# Fitting a helical minibinder to an NlpC/P60 domain

The surface covered by this minibinder belongs to an NlpC/P60 domain-containing protein. It runs from loops bearing exposed hydrophobic and aromatic side chains, across a stretch of β-strand, to a helix rich in acidic residues. The starting binder laid two helices over it.

Target sequence: MWSDVCAKYIGRRYDAQSFNCRHLAAAAFTDLTGYDANSIFGTGDNEGKFKRLKRGDFKRLQTPPYGLCVLILRDHHGQTHVALKQGLEVLHNFGSFHFGQVCLSRWETVRDEYKDFQYWVLK

Starting binder: MTEREEIIEYVKRMVKIMEQLLKEVETKPKTEKEYKRILRKIEDAFYNLNLYVKSRMKELEKKQ

Folding the sequences together gives this model.
């Protein structure tokens, strides 16, 4: 359940080594779906990043779905981040956002602050 | 850190975030779009704080 999973993680602090955007997305996605997402994006660097999604069980959509998706985006420094999107909400752990903690943002907020969005769903 | 200390620390952090957003909204926007953008961030901060506190209250009620 989306709300219960979000509540589990909200406020947990960002750590570049142990709990970054990939770690949150992997942990929360696994909680939501039962799919072990750590093998896909819970490890490795942020660069080159999400080519593994293509090789895995994910497909890319042109537009955001109504349901759960993995959201890939780029910040104003050019760095790529991963988050989860459910409807109009985005669960994320971006190091430069709100002192580096897990947040649940409205899609409109993310859309205004970030760019180059990709939407990935389990096949 | 205890559960009480964690909750207090989170609320303190969110208050600080709201103070920073208040300073931004008072000084930075030059257009209505920029102003609305900051207001939305303030709205999101309230939303996160509300969800967090409600979840923690729910957990405390289960224990007592």
């Amino acid at each position: 359940m989306w709300s219960d999973v979000c509540a589990k993680y909200i406020g947990r602090r960002y750590d570049a080594q142990s709990f970054n955007c990939r770690h949150l997305a992997a942990a929360a996605f696994t909680d939501l779906t039962g799919y072990d997402a750590n093998s896909i994006f819970g490890t490795g660097d942020n660069e080159g990043k999400f080519k593994r999604l293509k090789r895995g069980d994910f497909k890319r959509l042109q537009t955001p779905p109504y349901g759960l998706c993995v959201l890939i985006l780029r910040d104003h420094h050019g760095q790529t981040h991963v988050a989860l999107k459910q409807g109009l909400e985005v669960l994320h752990n971006f190091g430069s956002f709100h002192f580096g903690q897990v947040c649940l943002s409205r899609w409109e907020t993310v859309r205004d602050e970030y760019k180059d969005f990709q939407y990935w769903v389990l096949k | 850190m205890t559960e009480r200390e964690e909750i207090i620390e989170y609320v303190k952090r969110m208050v600080k975030i709201m103070e920073q957003l208040l300073k931004e909204v008072e000084t930075k926007p030059k257009t209505e779009k920029e102003y609305k953008r900051i207001l939305r961030k303030i709205e999101d901060a309230f939303y996160n704080l509300n969800l967090y506190v409600k979840s923690r209250m729910k957990e405390l009620e289960k224990k007592q």

All structures and binding changes described here are computational predictions, not experimental observations. Each mutant was built on the current lead, meaning the best design up to that point, and compared with it.

## The central strand and the aromatic loop

The first mutant was D44R. The aspartate, on binder helix 2, lay against target strand residues S105 and R106 and hydrogen-bonded to target T109. The result was a predicted loss. The arginine found new partners in target H98, F99, S105 and E113, but binder R37 lost target D112 and E113, and binder R40 lost target E108. It may have competed with its positively charged neighbours for the acidic helix.

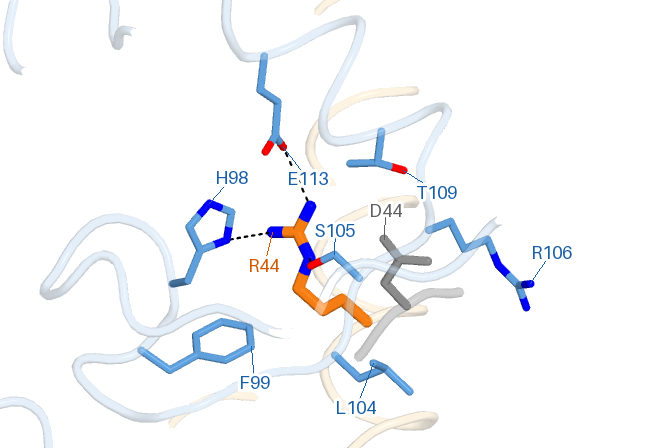
Binder D44R near target H98, F99, S105, R106, T109 and E113, with the old side chain gray, the new one orange and target residues blue. Throughout, dashed lines are the polar contacts of just the one model drawn; the text counts only contacts that most of the models share.

K16Y replaced a helix 1 lysine that rested on target loop residue F99. Predicted binding was about the same, and lysine stayed. The tyrosine also met F99 and found no other partner, so an aromatic ring apparently offered little beyond the lysine's carbon chain.

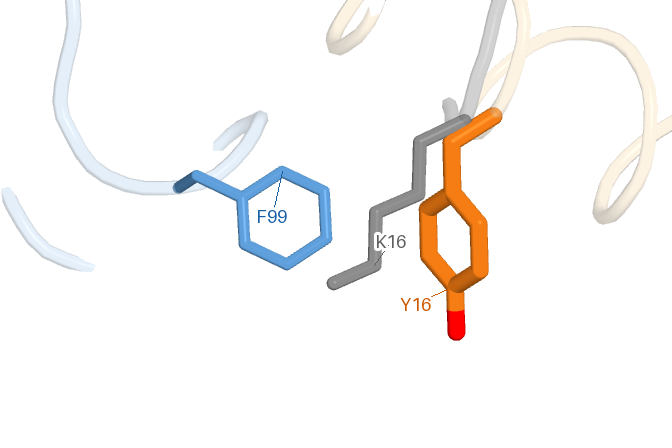
Binder K16Y beside target F99.

R13L+Q20L+R40T involved both helices. Binder R13 had hydrogen-bonded to the target's G11 backbone and Q101 while lying against the target's own R13. Binder Q20 had touched target F99, and binder R40 had touched target E108 and formed a salt bridge with D112. Together the mutations gave a predicted loss. Both leucines contacted F99 and the threonine hydrogen-bonded to E108, but the arginines' hydrogen bonds and salt bridge were gone. Either arginine could account for the cost.

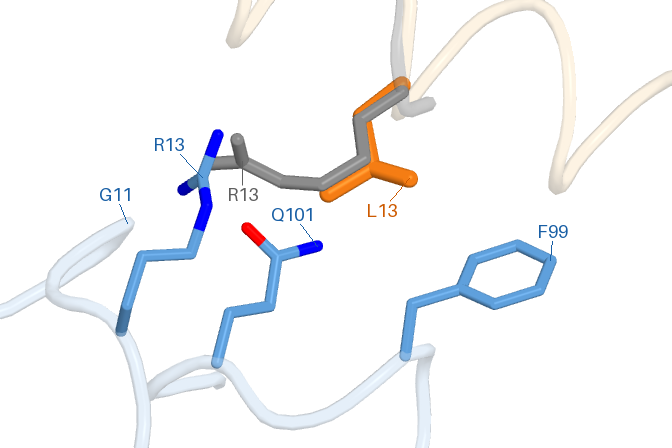
Binder R13L among target G11, R13, F99 and Q101.

In V11I+I17V+Y47R, binder V11 had no steady target contact, I17 sat against target H98 and F99, and Y47 hydrogen-bonded to target E89 and leaned on L104. This mutant brought a predicted gain and became the current lead. Binder I11 still made no steady contact, V17 kept both loop partners, and R47 formed a salt bridge with E89. Pairing a charge with that strand glutamate is a plausible explanation, although none of the mutations was tested alone.

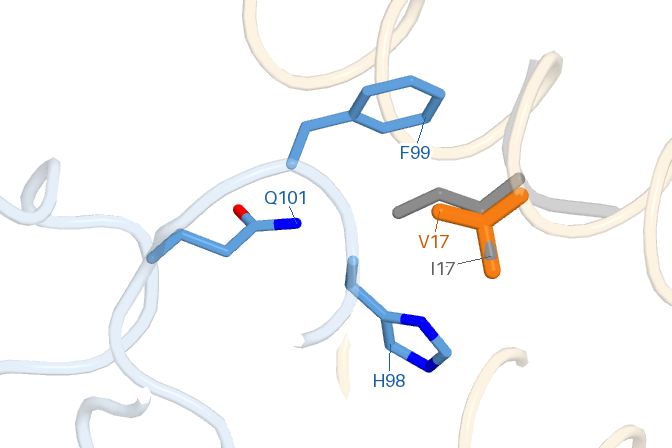
Binder I17V facing target H98, F99 and Q101.

N48S shortened a helix 2 asparagine that both lay against target L104 and hydrogen-bonded to its backbone. A predicted loss followed. Serine preserved the hydrogen bond but not the packing, which suggests that this position needs enough bulk to cover the strand.

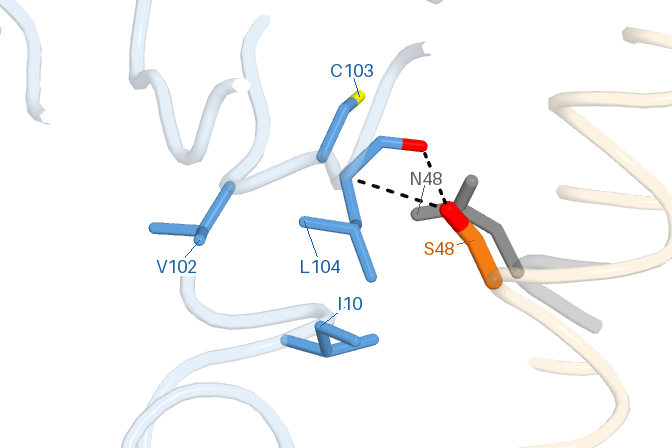
Binder N48S near target I10, V102, C103 and L104.

R13W replaced the binder arginine that linked target G11 and Q101 and, in the current lead, also touched target R13 and F99. The predicted loss was large. Tryptophan settled against F99 and hydrogen-bonded to its backbone, while binder K16 lost its contact with that residue. A rigid ring probably cannot span the two target loops as arginine does, even though it removes a close approach of like charges.

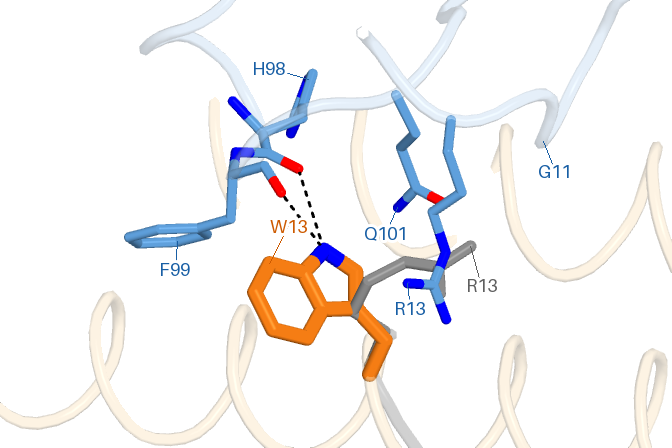
Binder R13W with target G11, R13, H98, F99 and Q101.

## The binder's loop and the target's acidic helix

P29G altered the loop between the binder's helices, where the proline had no steady contact with the target. It produced a predicted gain and was carried forward. Glycine made no steady contact either, so the contacts do not explain the result. A more flexible connection might let the helices settle better, but that is conjecture.

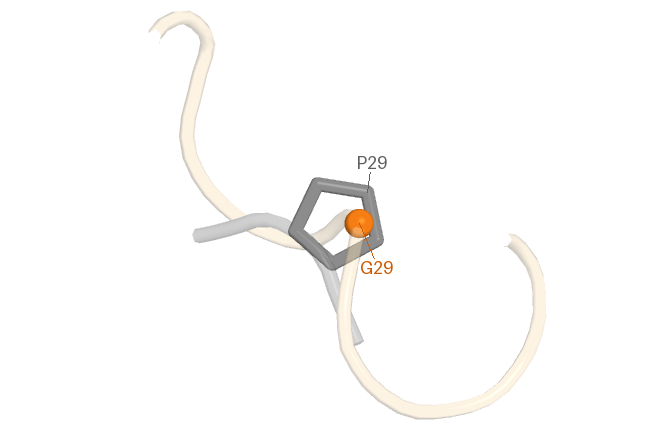
P29G in the binder's loop, with no target residue near enough to be drawn.

K41R exchanged one positive residue for another on helix 2, where the lysine lay along target T109 and E113 and formed a salt bridge with the latter. The swap came out as a predicted loss. Arginine retained the salt bridge without the close packing, so the fit of the side chain seems to matter along with its charge.

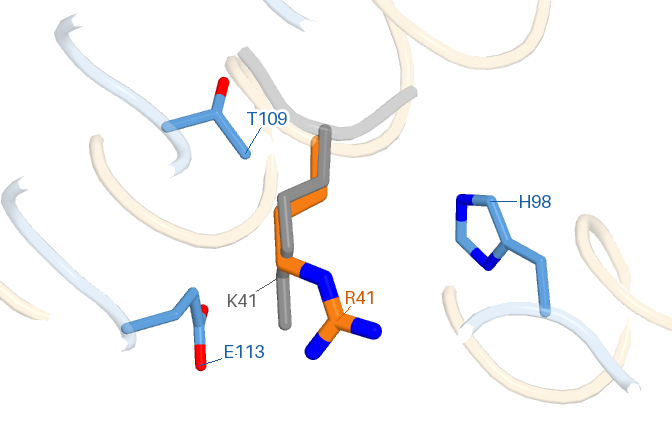
Binder K41R near target H98, T109 and E113.

M14V+K16E+K41M changed that same lysine, along with binder M14, which only grazed target Q101, and binder K16, which rested on target F99. Here the model returned a large predicted loss. Binder V14 remained marginal, E16 had no steady contact, and M41 touched target F97, H98 and E113 with no salt bridge. Removing two positive charges and adding a negative one probably suits this partly acidic site poorly, though the individual effects cannot be separated.

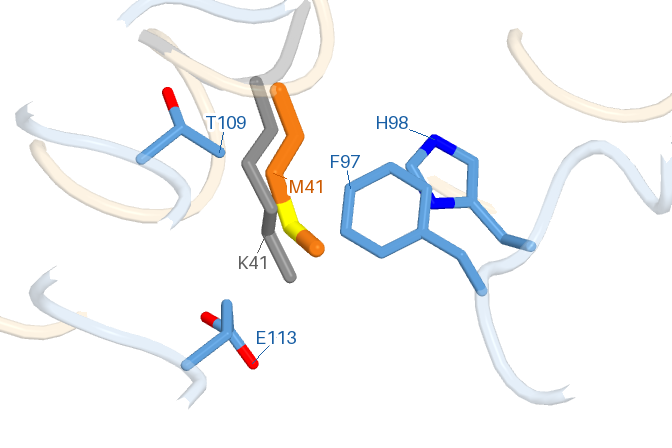
Binder K41M among target F97, H98, T109 and E113.

## Along the strand and its flanks

N48L put a hydrophobic side chain in place of the asparagine bonded to the target's L104 backbone. Predicted binding hardly moved, and the current lead kept N48. Leucine gave up the hydrogen bond but nestled against target I10, C103 and L104. Taken with N48S, this suggests that wider packing can compensate for the bond, whereas the bond alone falls short.

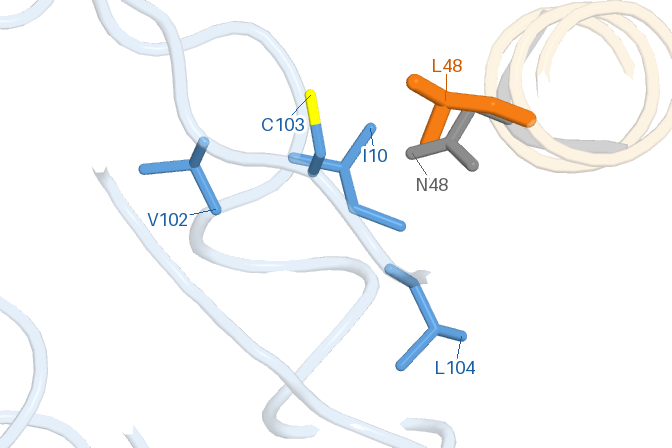
Binder N48L beside target I10, V102, C103 and L104.

D44M removed an aspartate that now hydrogen-bonded to target T109 and the backbone of target R106. There was no clear predicted change, so the mutation was not adopted. Methionine stretched along target L104, S105 and R106, and binder R47 picked up a hydrogen bond to target S3. Here too, added packing may have offset the lost polar contacts.

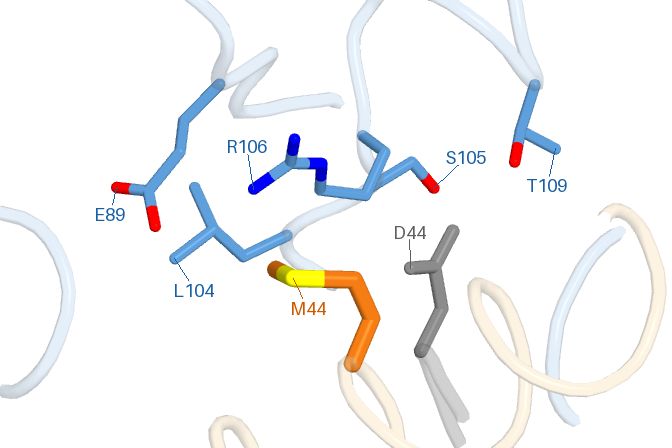
Binder D44M with target E89, L104, S105, R106 and T109.

V17T introduced a hydroxyl where the binder's valine met target H98 and F99. This led to a predicted loss. Threonine, nearly the same shape, touched the same residues, although binder R13 no longer lay against target Q101. The likely cost is partly burying a polar group with no hydrogen-bond partner on the target.

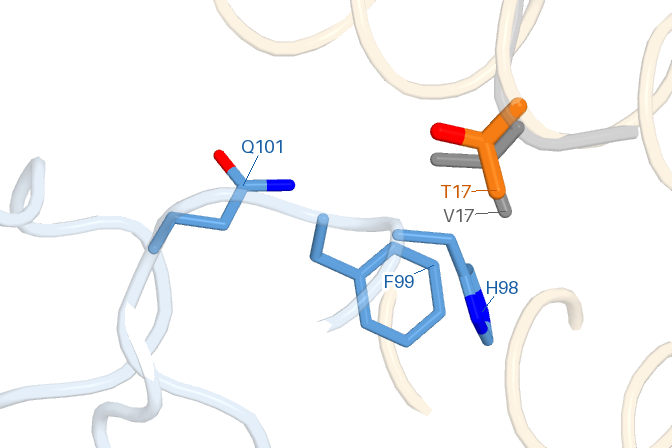
Binder V17T facing target H98, F99 and Q101.

K41A cut back the lysine that contacted target T109 and paired with E113. It, too, registered a predicted loss. Alanine made no steady target contact, supporting the idea that this position needs both reach and charge.

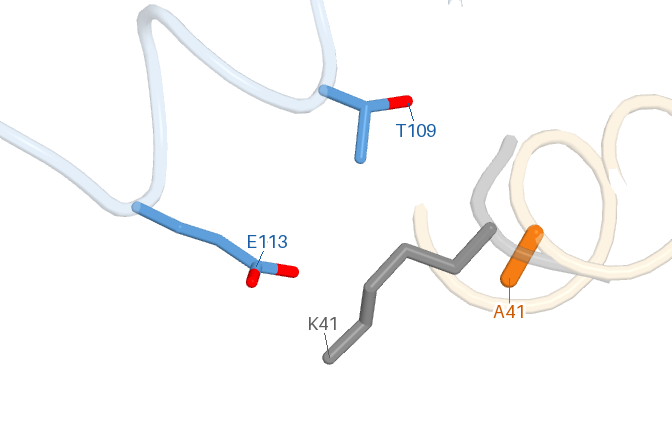
Binder K41A opposite target T109 and E113.

With D44S, a small polar residue replaced the aspartate bonded to target R106 and T109. The outcome was a predicted loss. Serine only brushed the strand, and binder R37 and R40 both lost interactions with target D112. Unlike methionine, it seems to have supplied nothing in exchange for the aspartate's hydrogen bonds.

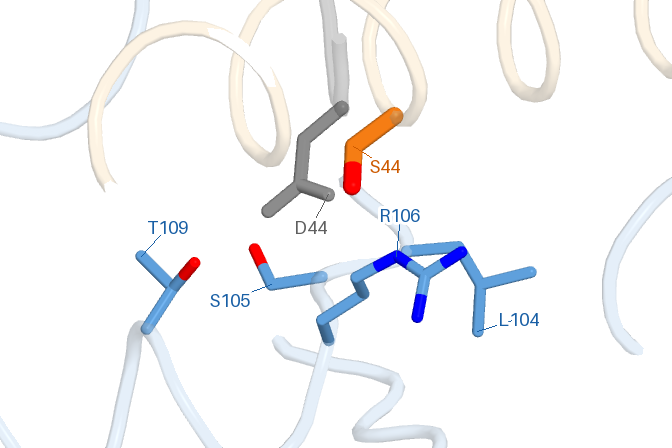
Binder D44S near target L104, S105, R106 and T109.

## The two ends of the site

L51I rearranged the branching of a helix 2 leucine that touched target I10. A predicted gain made this mutant the current lead. Isoleucine kept that contact and also reached target helix residue A7, probably fitting this small hydrophobic patch more closely.

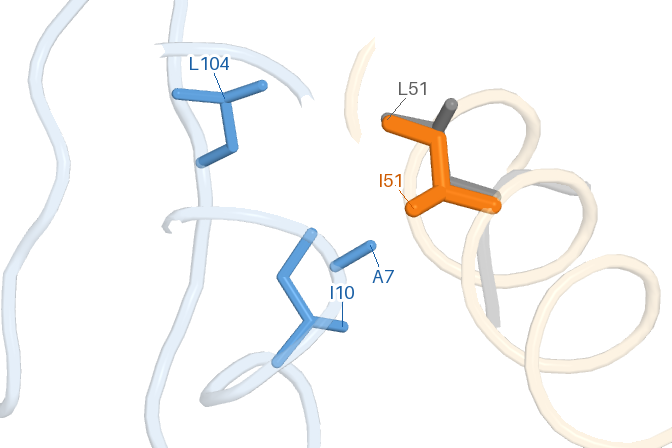
Binder L51I with target A7, I10 and L104.

E9L+Y10I+V17I lay entirely on helix 1. Binder E9 had only skimmed target R13, Y10 had covered target G11, and V17 had met target H98 and F99. The combination caused a large predicted loss. Binder L9 made no steady contact, the isoleucine at position 10 still touched G11, and I17 added target Q101. Meanwhile, binder R13 lost its packing against F99 and Q101, and binder Y52 came away from G11. Disturbance around the binder's R13 may have contributed, but no single mutation can be blamed.

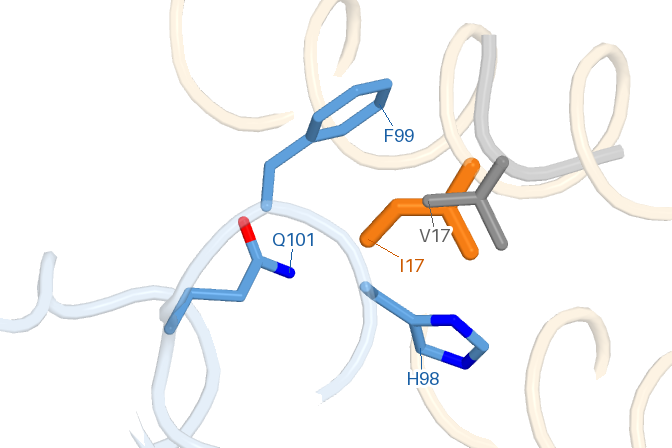
Binder V17I beside target H98, F99 and Q101.

M14A+R37H+R40K changed the methionine that grazed target Q101 and two arginines facing the acidic helix. Binder R37 had paired with target E113, while R40 had paired with target E108 and D112. A large predicted loss resulted. Alanine had no steady contact, histidine traded the E113 salt bridge for a hydrogen bond, and lysine paired only with E108. A thinner charge network is a likely cause, although shrinking M14 could also have loosened the binder's own packing.

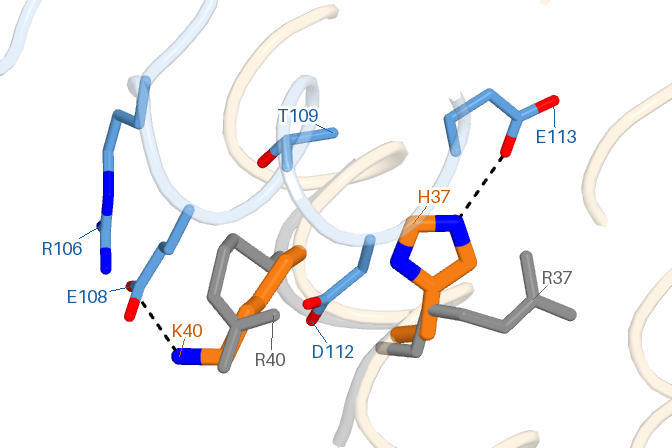
Binder R40K and R37H near target R106, E108, T109, D112 and E113.

## What this surface wants from a binder

The best design overall was V11I+I17V+P29G+Y47R+L51I. It showed a large predicted gain over the start and had a confidently modelled interface.

Final binder: MTEREEIIEYIKRMVKVMEQLLKEVETKGKTEKEYKRILRKIEDAFRNLNIYVKSRMKELEKKQ

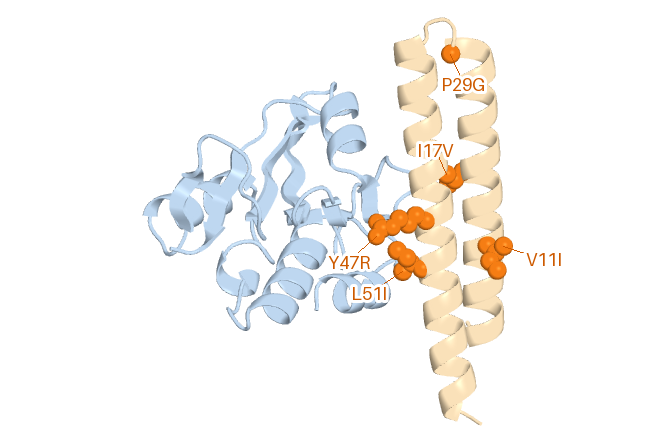
The whole final complex, with the target pale blue, the binder pale orange and side chains that differ from the start as orange spheres.

On binder helix 1, the predictions favor arginine at position 13, linking target G11 and Q101, and a compact hydrophobic residue such as valine at 17, against target H98 and F99. On helix 2, they favor arginines at 37 and 40 and specifically lysine at 41, facing target E108, D112 and E113. Arginine at 47 pairs with target E89, and isoleucine at 51 covers target A7 and I10. The evidence for binder positions 37, 40 and 47 comes only from combined mutations.

Over the target strand, the predictions allow either polar or hydrophobic residues that fill the space: aspartate or methionine at binder position 44, and asparagine or leucine at 48. Away from the interface, they prefer glycine to proline at 29. They argue against serine at 44 or 48, arginine at 44, tryptophan at 13, threonine at 17, and stripping positive charge from the binder face that meets the acidic helix.